# Mutating a minibinder against an aegerolysin type hemolysin

The target was an aegerolysin type hemolysin from Sordariomycetidae.

Target sequence: MTTATIAHGSVGEAASRSVTILVANFTDDQLELDKESTHLWRGAWGQDTTTPTVIKPGGSVLWRCRSYSVGQGIEGSVTYHFAGEIPHDKARFTWKSRVFGPNKYDAVTSRKECKIAVEGGGGLHALVAFIVATRESG

Starting binder: DITPSEFAKIPLDAIEKANKSRGVTYYWYNLSKAYVKALIEALKKSKKIKRFKIESYKNGKKIGEEEYVNPLN

Computed backbone of the complex, before any changes:
Amino acid sequence: MTTATIAHGSVGEAASRSVTILVANFTDDQLELDKESTHLWRGAWGQDTTTPTVIKPGGSVLWRCRSYSVGQGIEGSVTYHFAGEIPHDKARFTWKSRVFGPNKYDAVTSRKECKIAVEGGGGLHALVAFIVATRESG
Amino acid sequence: DITPSEFAKIPLDAIEKANKSRGVTYYWYNLSKAYVKALIEALKKSKKIKRFKIESYKNGKKIGEEEYVNPLN
Repeated sequence: MTTATIAHGSVGEAASRSVTILVANFTDDQLELDKESTHLWRGAWGQDTTTPTVIKPGGSVLWRCRSYSVGQGIEGSVTYHFAGEIPHDKARFTWKSRVFGPNKYDAVTSRKECKIAVEGGGGLHALVAFIVATRESG
Repeated sequence: DITPSEFAKIPLDAIEKANKSRGVTYYWYNLSKAYVKALIEALKKSKKIKRFKIESYKNGKKIGEEEYVNPLN
């Protein structure tokens, strides 16, 4: 049996909370993972999940974080570069599932013609979508 | 953990709000068959999505691909 085939987290270690993160890249530019920018200060990565190295134009990616300790939250962050001319614009995504209070999410980008919408993300087992898109001029 | 049905609602809502004019290609990492199936069924019912492709990955390697085209969009 390989480490790549563990039953989805339910055998003897049910997660007390989880956050599933989806990033949708609805721009014309590829997003590329900033090396060493992937952080998970609280919680653990879900089985067989990782922050992808590339998010193609028009594509979406997904990863999952969990906590197995009652009373411990989840907190992490990742940064991507927009492909193209240097200096690269960046987009950073931050997710927090706290023991007390509402979940918190932050998404910032240096690319002025883009915006990032945040959808969902409530609850103990949350799914949050970060949608990166070009601003509409009207 | 959320159910496959609950999962499928969130991506569709977000996509419909953010994108008005594109065929959309989806790349999903480490998503179980039940979650992918629920998403596919929800996307097929959307009148705003003309086509979509789902590429599935495990451990960084592509393990599957399905493409759908809505003939009425």

All structures and effects described here came from computational prediction, and real binding may differ.

## Round 1: I15R, Y27R and E55D

In the binder's first helix, Ile15 lay against target Phe26. Tyr27, in the first strand, rested on target Lys56 and Gly59 and made a backbone hydrogen bond with Ser60, while Glu55 grazed target Lys56. Against the parent, the best design so far, the variant was predicted to bind more weakly. It could not be placed reliably. Putting charge at two packing positions probably cost more than shortening Glu55.

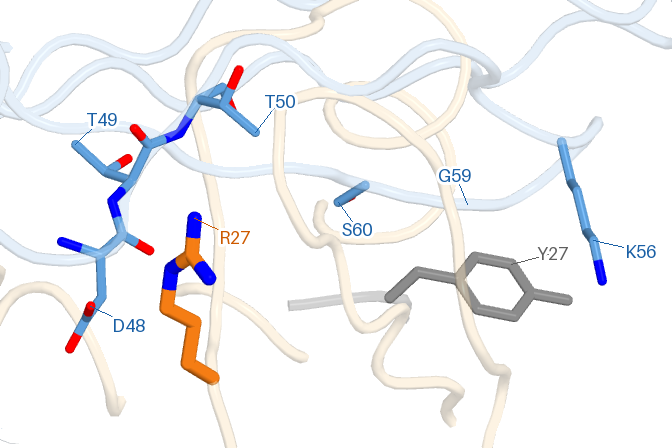
Y27R near target Lys56, Gly59 and Ser60, with the variant overlaid on the parent's pose (old side chain gray, new orange, target residues blue). Throughout, dashed lines are the polar contacts of just the one model drawn; the discussion ignores those that don't recur across predictions.

## Round 2: I2T and N59L

Binder Ile2, in the N-terminal loop, leaned on target Leu127, and binder Asn59 brushed target Asp48. The variant was predicted to be about as good a binder as the parent, which was kept. Thr2 lightly touched target His125, Ala126 and Leu127, and Leu59 found no lasting partner. Threonine's branched shape may have stood in adequately for isoleucine.

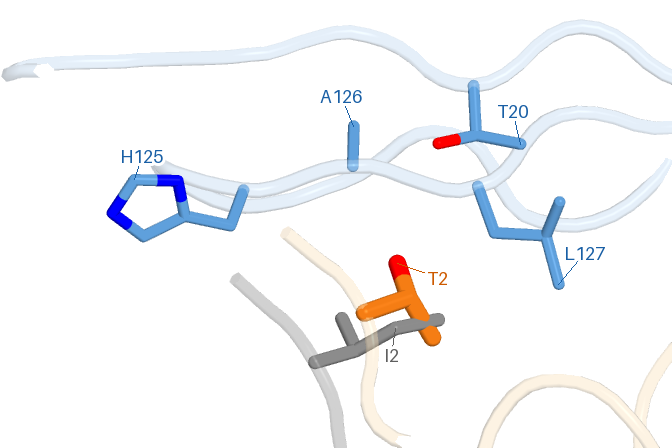
I2T beside target His125, Ala126 and Leu127.

## Round 3: K20P

Lys20, in the loop after the binder's first helix, formed a salt bridge with target Glu136. The model expected binding to hold, and the parent stayed. Pro20 made no persistent contact, so the bridge seemed dispensable, as exposed ion pairs often are.

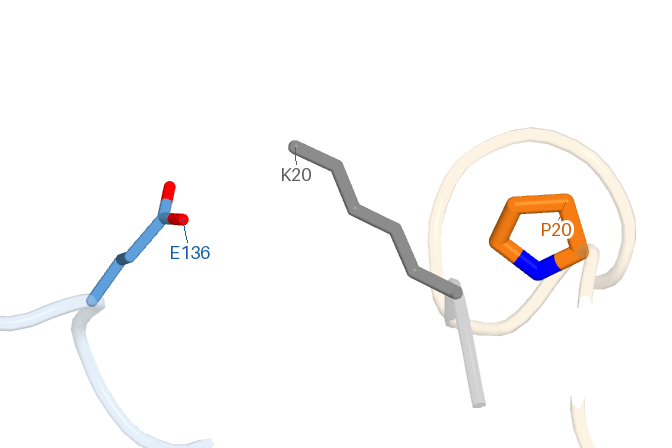
K20P and target Glu136.

## Round 4: I2Y and I15V

These binder isoleucines covered target Leu127 and Phe26, respectively. The predicted verdict was reduced binding, with no trustworthy pose. Tyrosine may have been too bulky or valine too short, but the pair could not be separated.

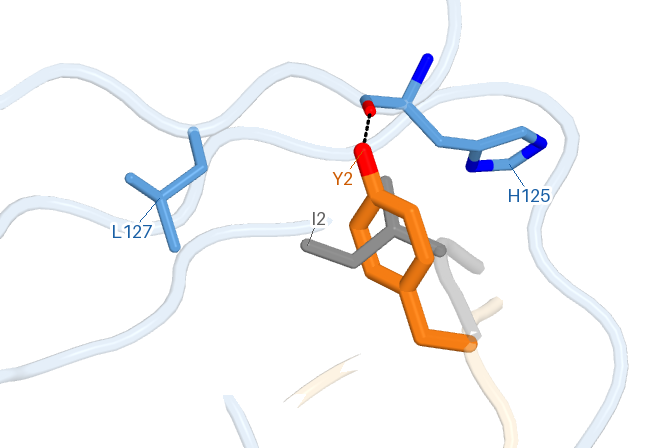
I2Y near target His125 and Leu127.

## Round 5: Y26I

Tyr26, in the binder's first strand, only skimmed target Ser60. Variant and parent were predicted to bind about equally, so the parent was retained. Ile26 made glancing contact with target Gly58 and Ser60, apparently trading one loose fit for another.

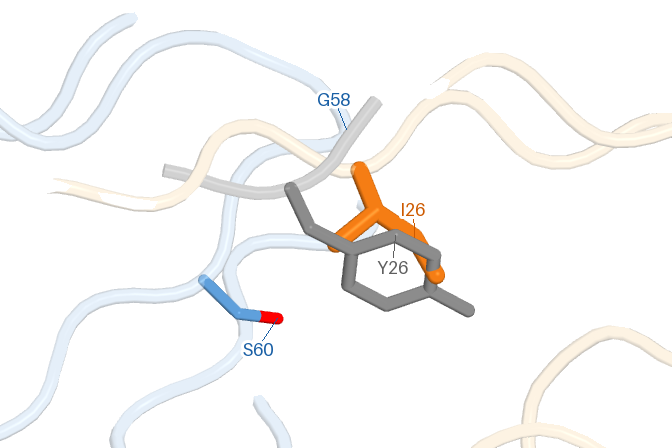
Y26I beside target Gly58 and Ser60.

## Round 6: Y29I and N30K

Just beyond that strand, binder Tyr29 rested on target Val61. Binder Asn30 sat against target Asp48 and Thr49, hydrogen bonding to the Asp48 backbone. The variant was a worse binder than the parent in the prediction, and its pose was uncertain. Losing either the ring or the hydrogen bond could have been responsible.

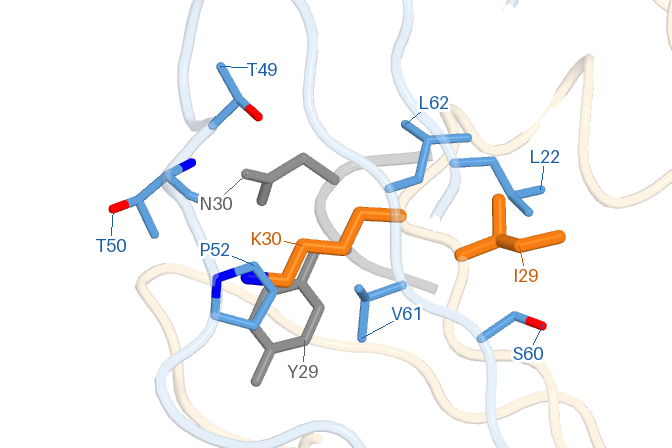
Y29I and N30K near target Thr49, Pro52 and Val61, with the variant overlaid on the parent's pose.

## Round 7: N19R and Y26M

The binder's loop residue Asn19 had no regular partner, and its Tyr26 grazed target Ser60. The model expected binding to stay about level, leaving the parent in place. Arg19 found no partner either, and Met26 just reached target Gly58 and Ser60. A flexible chain seemed to offer no more there than isoleucine had.

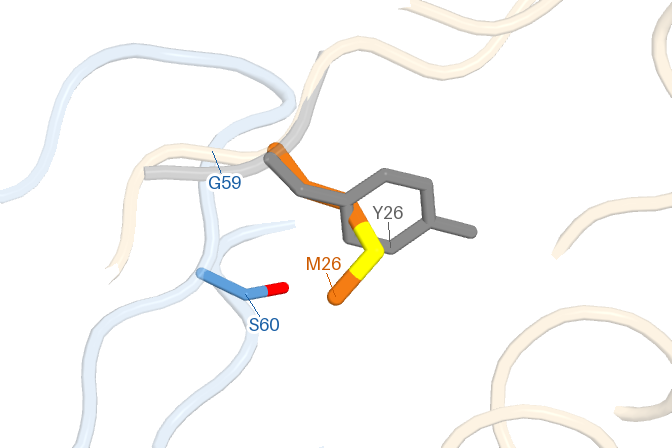
Y26M beside target Gly59 and Ser60.

## Round 8: D1W, K20R and Y29E

Binder Asp1 and Lys20 formed salt bridges with target Arg66 and Glu136, respectively, and binder Tyr29 lay on target Val61. The computed verdict was reduced binding, without a dependable pose. Since position 20 had tolerated proline, the likelier causes were removing the acid at position 1 or introducing one beside a hydrophobic valine.

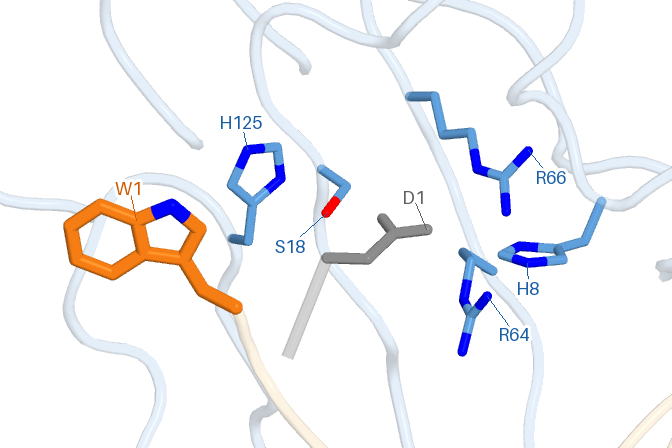
D1W near target Arg64, Arg66 and His125, with the variant overlaid on the parent's pose.

## Round 9: A14I, K17L and R22K

On the binder's first helix, Ala14 touched target Ile131 and Lys17 paired with target Glu119. Binder Arg22 hydrogen bonded to the backbone of target Phe26. The variant was predicted to bind much like the parent and was not kept. Ile14 now met target Phe26, Leu17 brushed it, and Lys22 paired with target Asp28, while binder Phe7 lost target Leu127. Gains and losses may have cancelled.

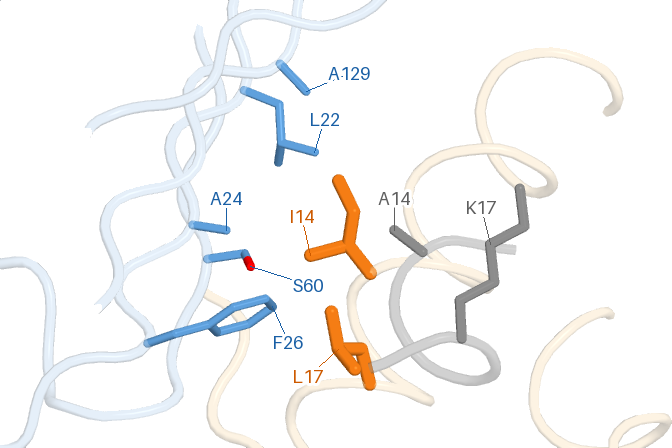
A14I and K17L near target Leu22, Phe26 and Ala129, with the parent overlaid on the variant's pose.

## Round 10: Y26F

This mutation removed only the hydroxyl from binder Tyr26, which had marginal contact with target Ser60. The variant was predicted to be a better binder and became the parent. Phe26 settled against target Ser60, and binder Asp1 gained contact with target Arg64. Since isoleucine and methionine had not helped, a flat ring probably suited this strand surface, provided it carried no hydroxyl to accommodate.

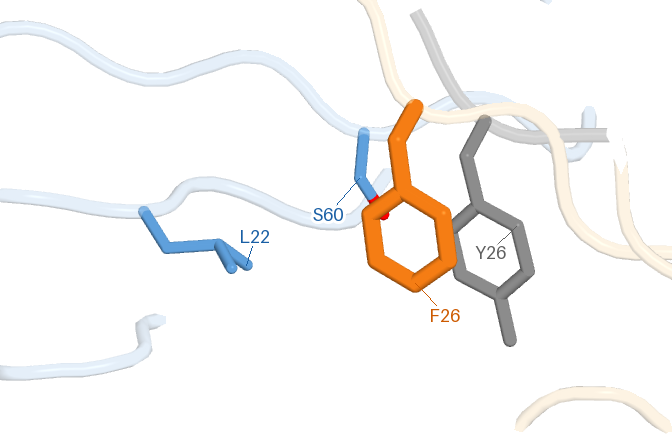
Y26F beside target Leu22 and Ser60.

## Round 11: I2L, N19P and N30F

In the new parent, binder Ile2 contacted target Leu127, Asn19 lay against target Phe26, and Asn30 skimmed target Gln47, Asp48 and Thr49. The model expected binding to fall. With no reliable pose, there were no contacts to show which mutation was responsible.

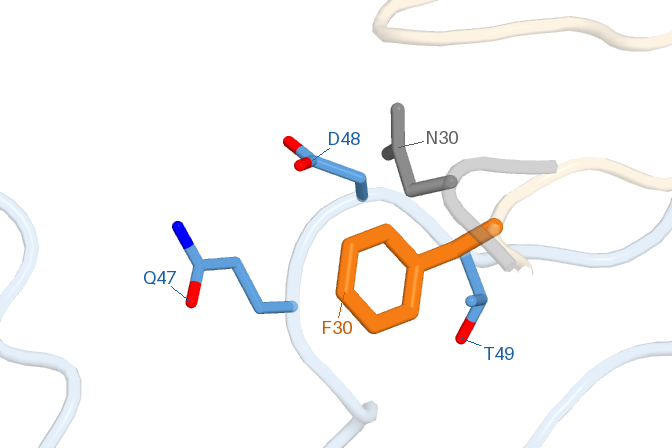
N30F near target Gln47, Asp48 and Thr49.

## Round 12: P11A, N19P and G23D

Binder Pro11, in the first helix, sat against target Glu119 and Ala129. Binder Asn19 touched target Phe26, and Gly23, opening the first strand, had no lasting contact. The predicted verdict was improved binding, and all three were carried forward.

Ala11 grazed target Leu22 and Leu127, Pro19 reached target Ala133 and Glu136, and Asp23 stayed free. Binder Lys17 gained packing against target Glu119, while binder Trp28 left target Leu22. Alanine may have favored the helix and proline stiffened the loop, but neither was tested alone.

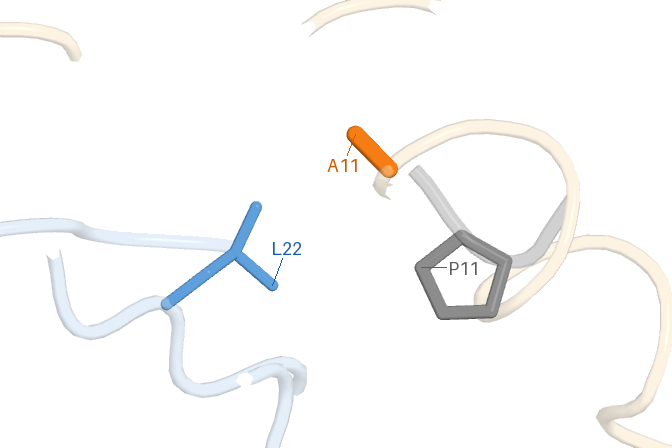
P11A near target Leu22, with the parent overlaid on the variant's pose.

## Round 13: D13S, W28V and N30F

Asp13, in the binder's first helix, had no stable partner. Binder Trp28 lay on target Leu62, and binder Asn30 on target Asp48. The variant was predicted to bind far more tightly and became the parent.

Ser13 and Val28 made no sustained contact, but Phe30 nestled among target Thr49, Leu62, Trp63 and Arg64. That mix of hydrophobic groups and an arginine suits an aromatic ring. Shrinking Trp28 may have cleared the way, which would fit the poorer result in round 11, where the tryptophan remained. I2L could also explain that difference.

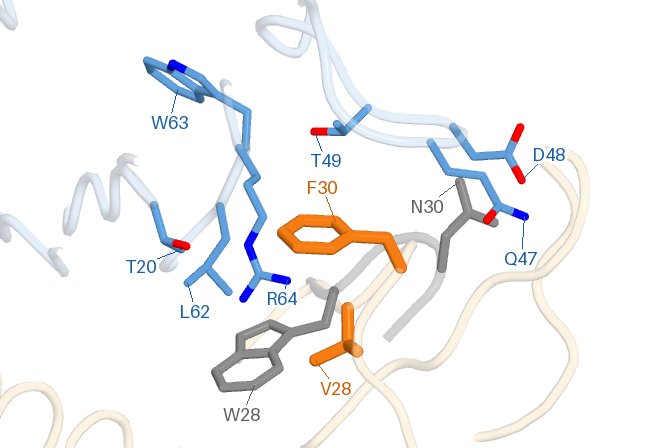
N30F and W28V near target Thr49, Leu62, Trp63 and Arg64.

## Round 14: D1G, R22E and Y29D

Binder Asp1 now bridged target Arg64 and Arg66 and made a backbone hydrogen bond to His125. Binder Arg22 lay on target Phe26 and paired with Asp28, while binder Tyr29 brushed target Asp48. The variant was predicted to be a far worse binder than the parent.

Gly1 only grazed target His125, Glu22 lost its partners, and Asp29 stayed near target Asp48. Binder Tyr27 gained target Lys56, but binder Ala14 lost target Glu119. Removing salt bridges while placing acids near target aspartates probably explained the drop.

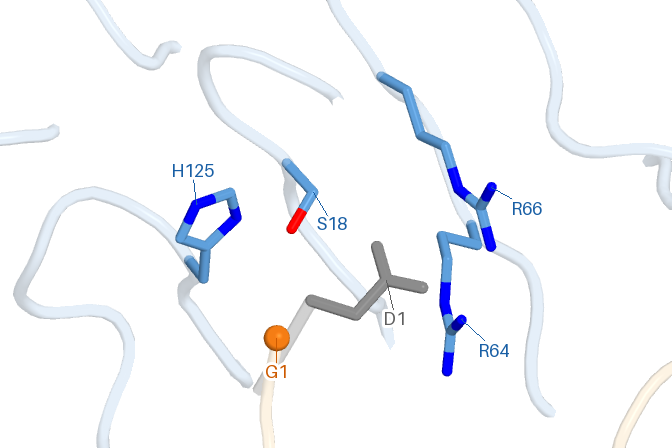
D1G near target Arg64, Arg66 and His125.

## Round 15: Y29K, L31Q and N59P

Among these binder loop residues, Tyr29 lightly touched target Asp48, Leu31 skimmed target Leu62 and Arg64, and Asn59 was free. The model expected binding to fall sharply.

Lys29 and Pro59 only brushed target Asp48, and Gln31 brushed Gln47. Binder Phe26 gained target Leu22, but binder Phe30 lost target Thr49. Such modest changes did not fully explain the drop, though Tyr29 and Leu31 may have held the ring between them in position.

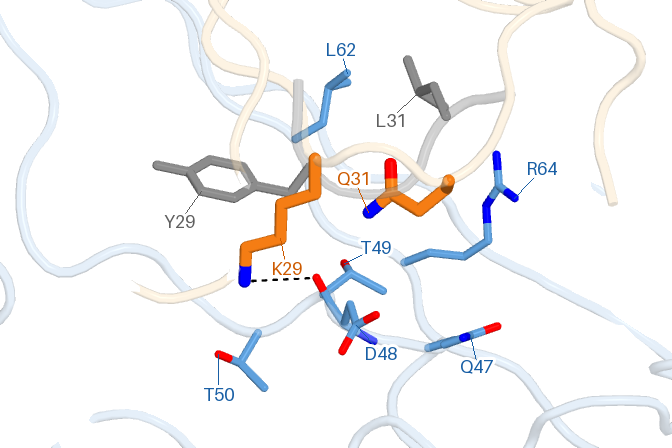
L31Q and Y29K near target Gln47, Asp48 and Leu62.

## Round 16: T25S

Thr25, in the binder's first strand, made backbone hydrogen bonds with target Gly58 and Ser60. The predicted verdict was essentially unchanged binding, and the parent stood. Ser25 kept those bonds, suggesting that the main chain mattered more than the methyl group.

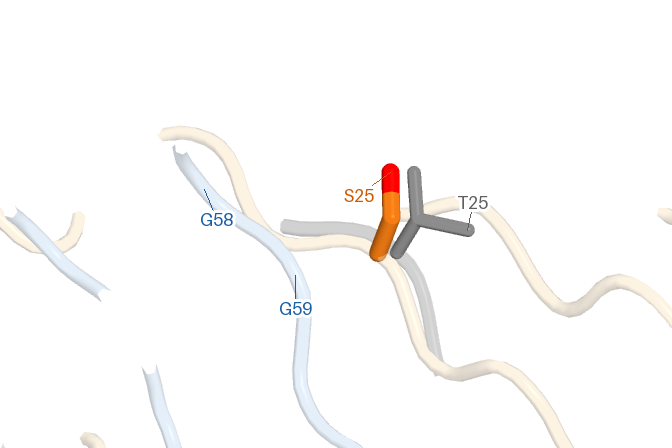
T25S beside target Gly58 and Gly59.

## Round 17: F7L and A18V

Phe7, in the binder's first helix, spanned target Leu62 and Leu127, and binder Ala18 touched target Phe26. The variant was predicted to bind more tightly, and both mutations were kept.

Leu7 retained target Leu127, and binder Leu31 took up contact with target Leu62. Val18 stayed on target Phe26, while binder Pro19 lost target Ala133. The smaller leucine may have made room for Leu31, or valine may have covered the target's ring better.

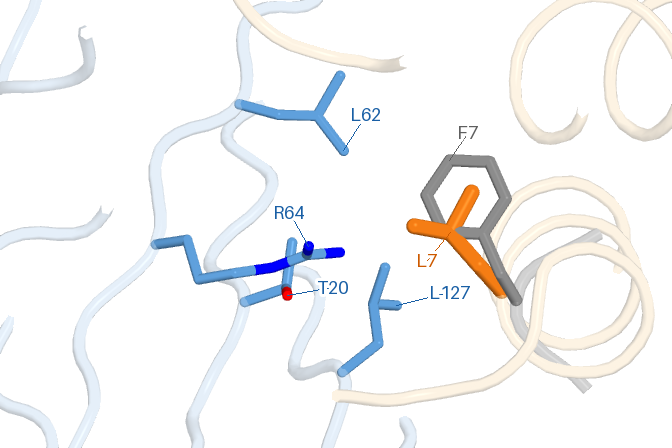
F7L near target Leu62, Arg64 and Leu127.

## What the predictions favor against this target

The best design came from round 17 and carried F7L, P11A, D13S, A18V, N19P, G23D, Y26F, W28V and N30F. It was predicted to bind far better than the starting design, with a confidently modelled interface.

Final binder: DITPSELAKIALSAIEKVPKSRDVTFYVYFLSKAYVKALIEALKKSKKIKRFKIESYKNGKKIGEEEYVNPLN

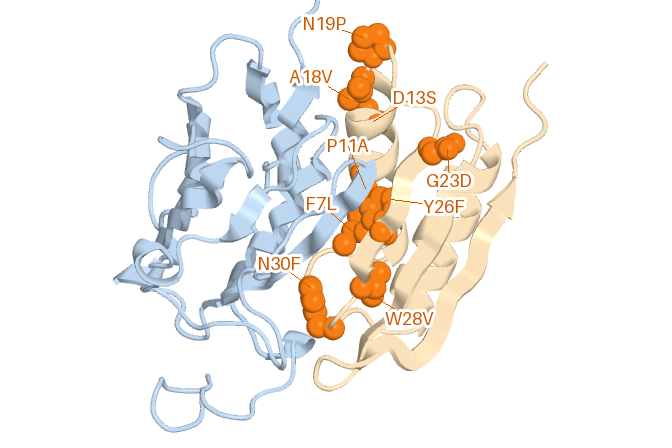
The final complex, with the target pale blue, the binder pale orange and side chains changed from the start as orange spheres.

The predictions favored aliphatic side chains over two hydrophobic spots: binder Ile2, Leu7 and Ile10 on target Leu127, and binder Ile15, Val18 and Val24 on target Phe26. Between them, binder residues 25 and 27 paired through their backbones with target Gly58 and Ser60. Phenylalanine at binder position 26 was the only gain traced to a single mutation. The largest step combined Phe30, against target Thr49, Leu62, Trp63 and Arg64, with smaller residues at 13 and 28.

The model also favored an acid at binder position 1, facing target Arg64 and Arg66, and tyrosine at 29, which ended beside target Pro52. Every variant replacing either fared worse, although always alongside other mutations. Binder Lys17 paired with target Glu119 but seemed replaceable, as did Lys20. With the same caution about combined mutations, the predictions argued against arginine at binder positions 15 and 27, an acid at 22, and a polar replacement for Leu31.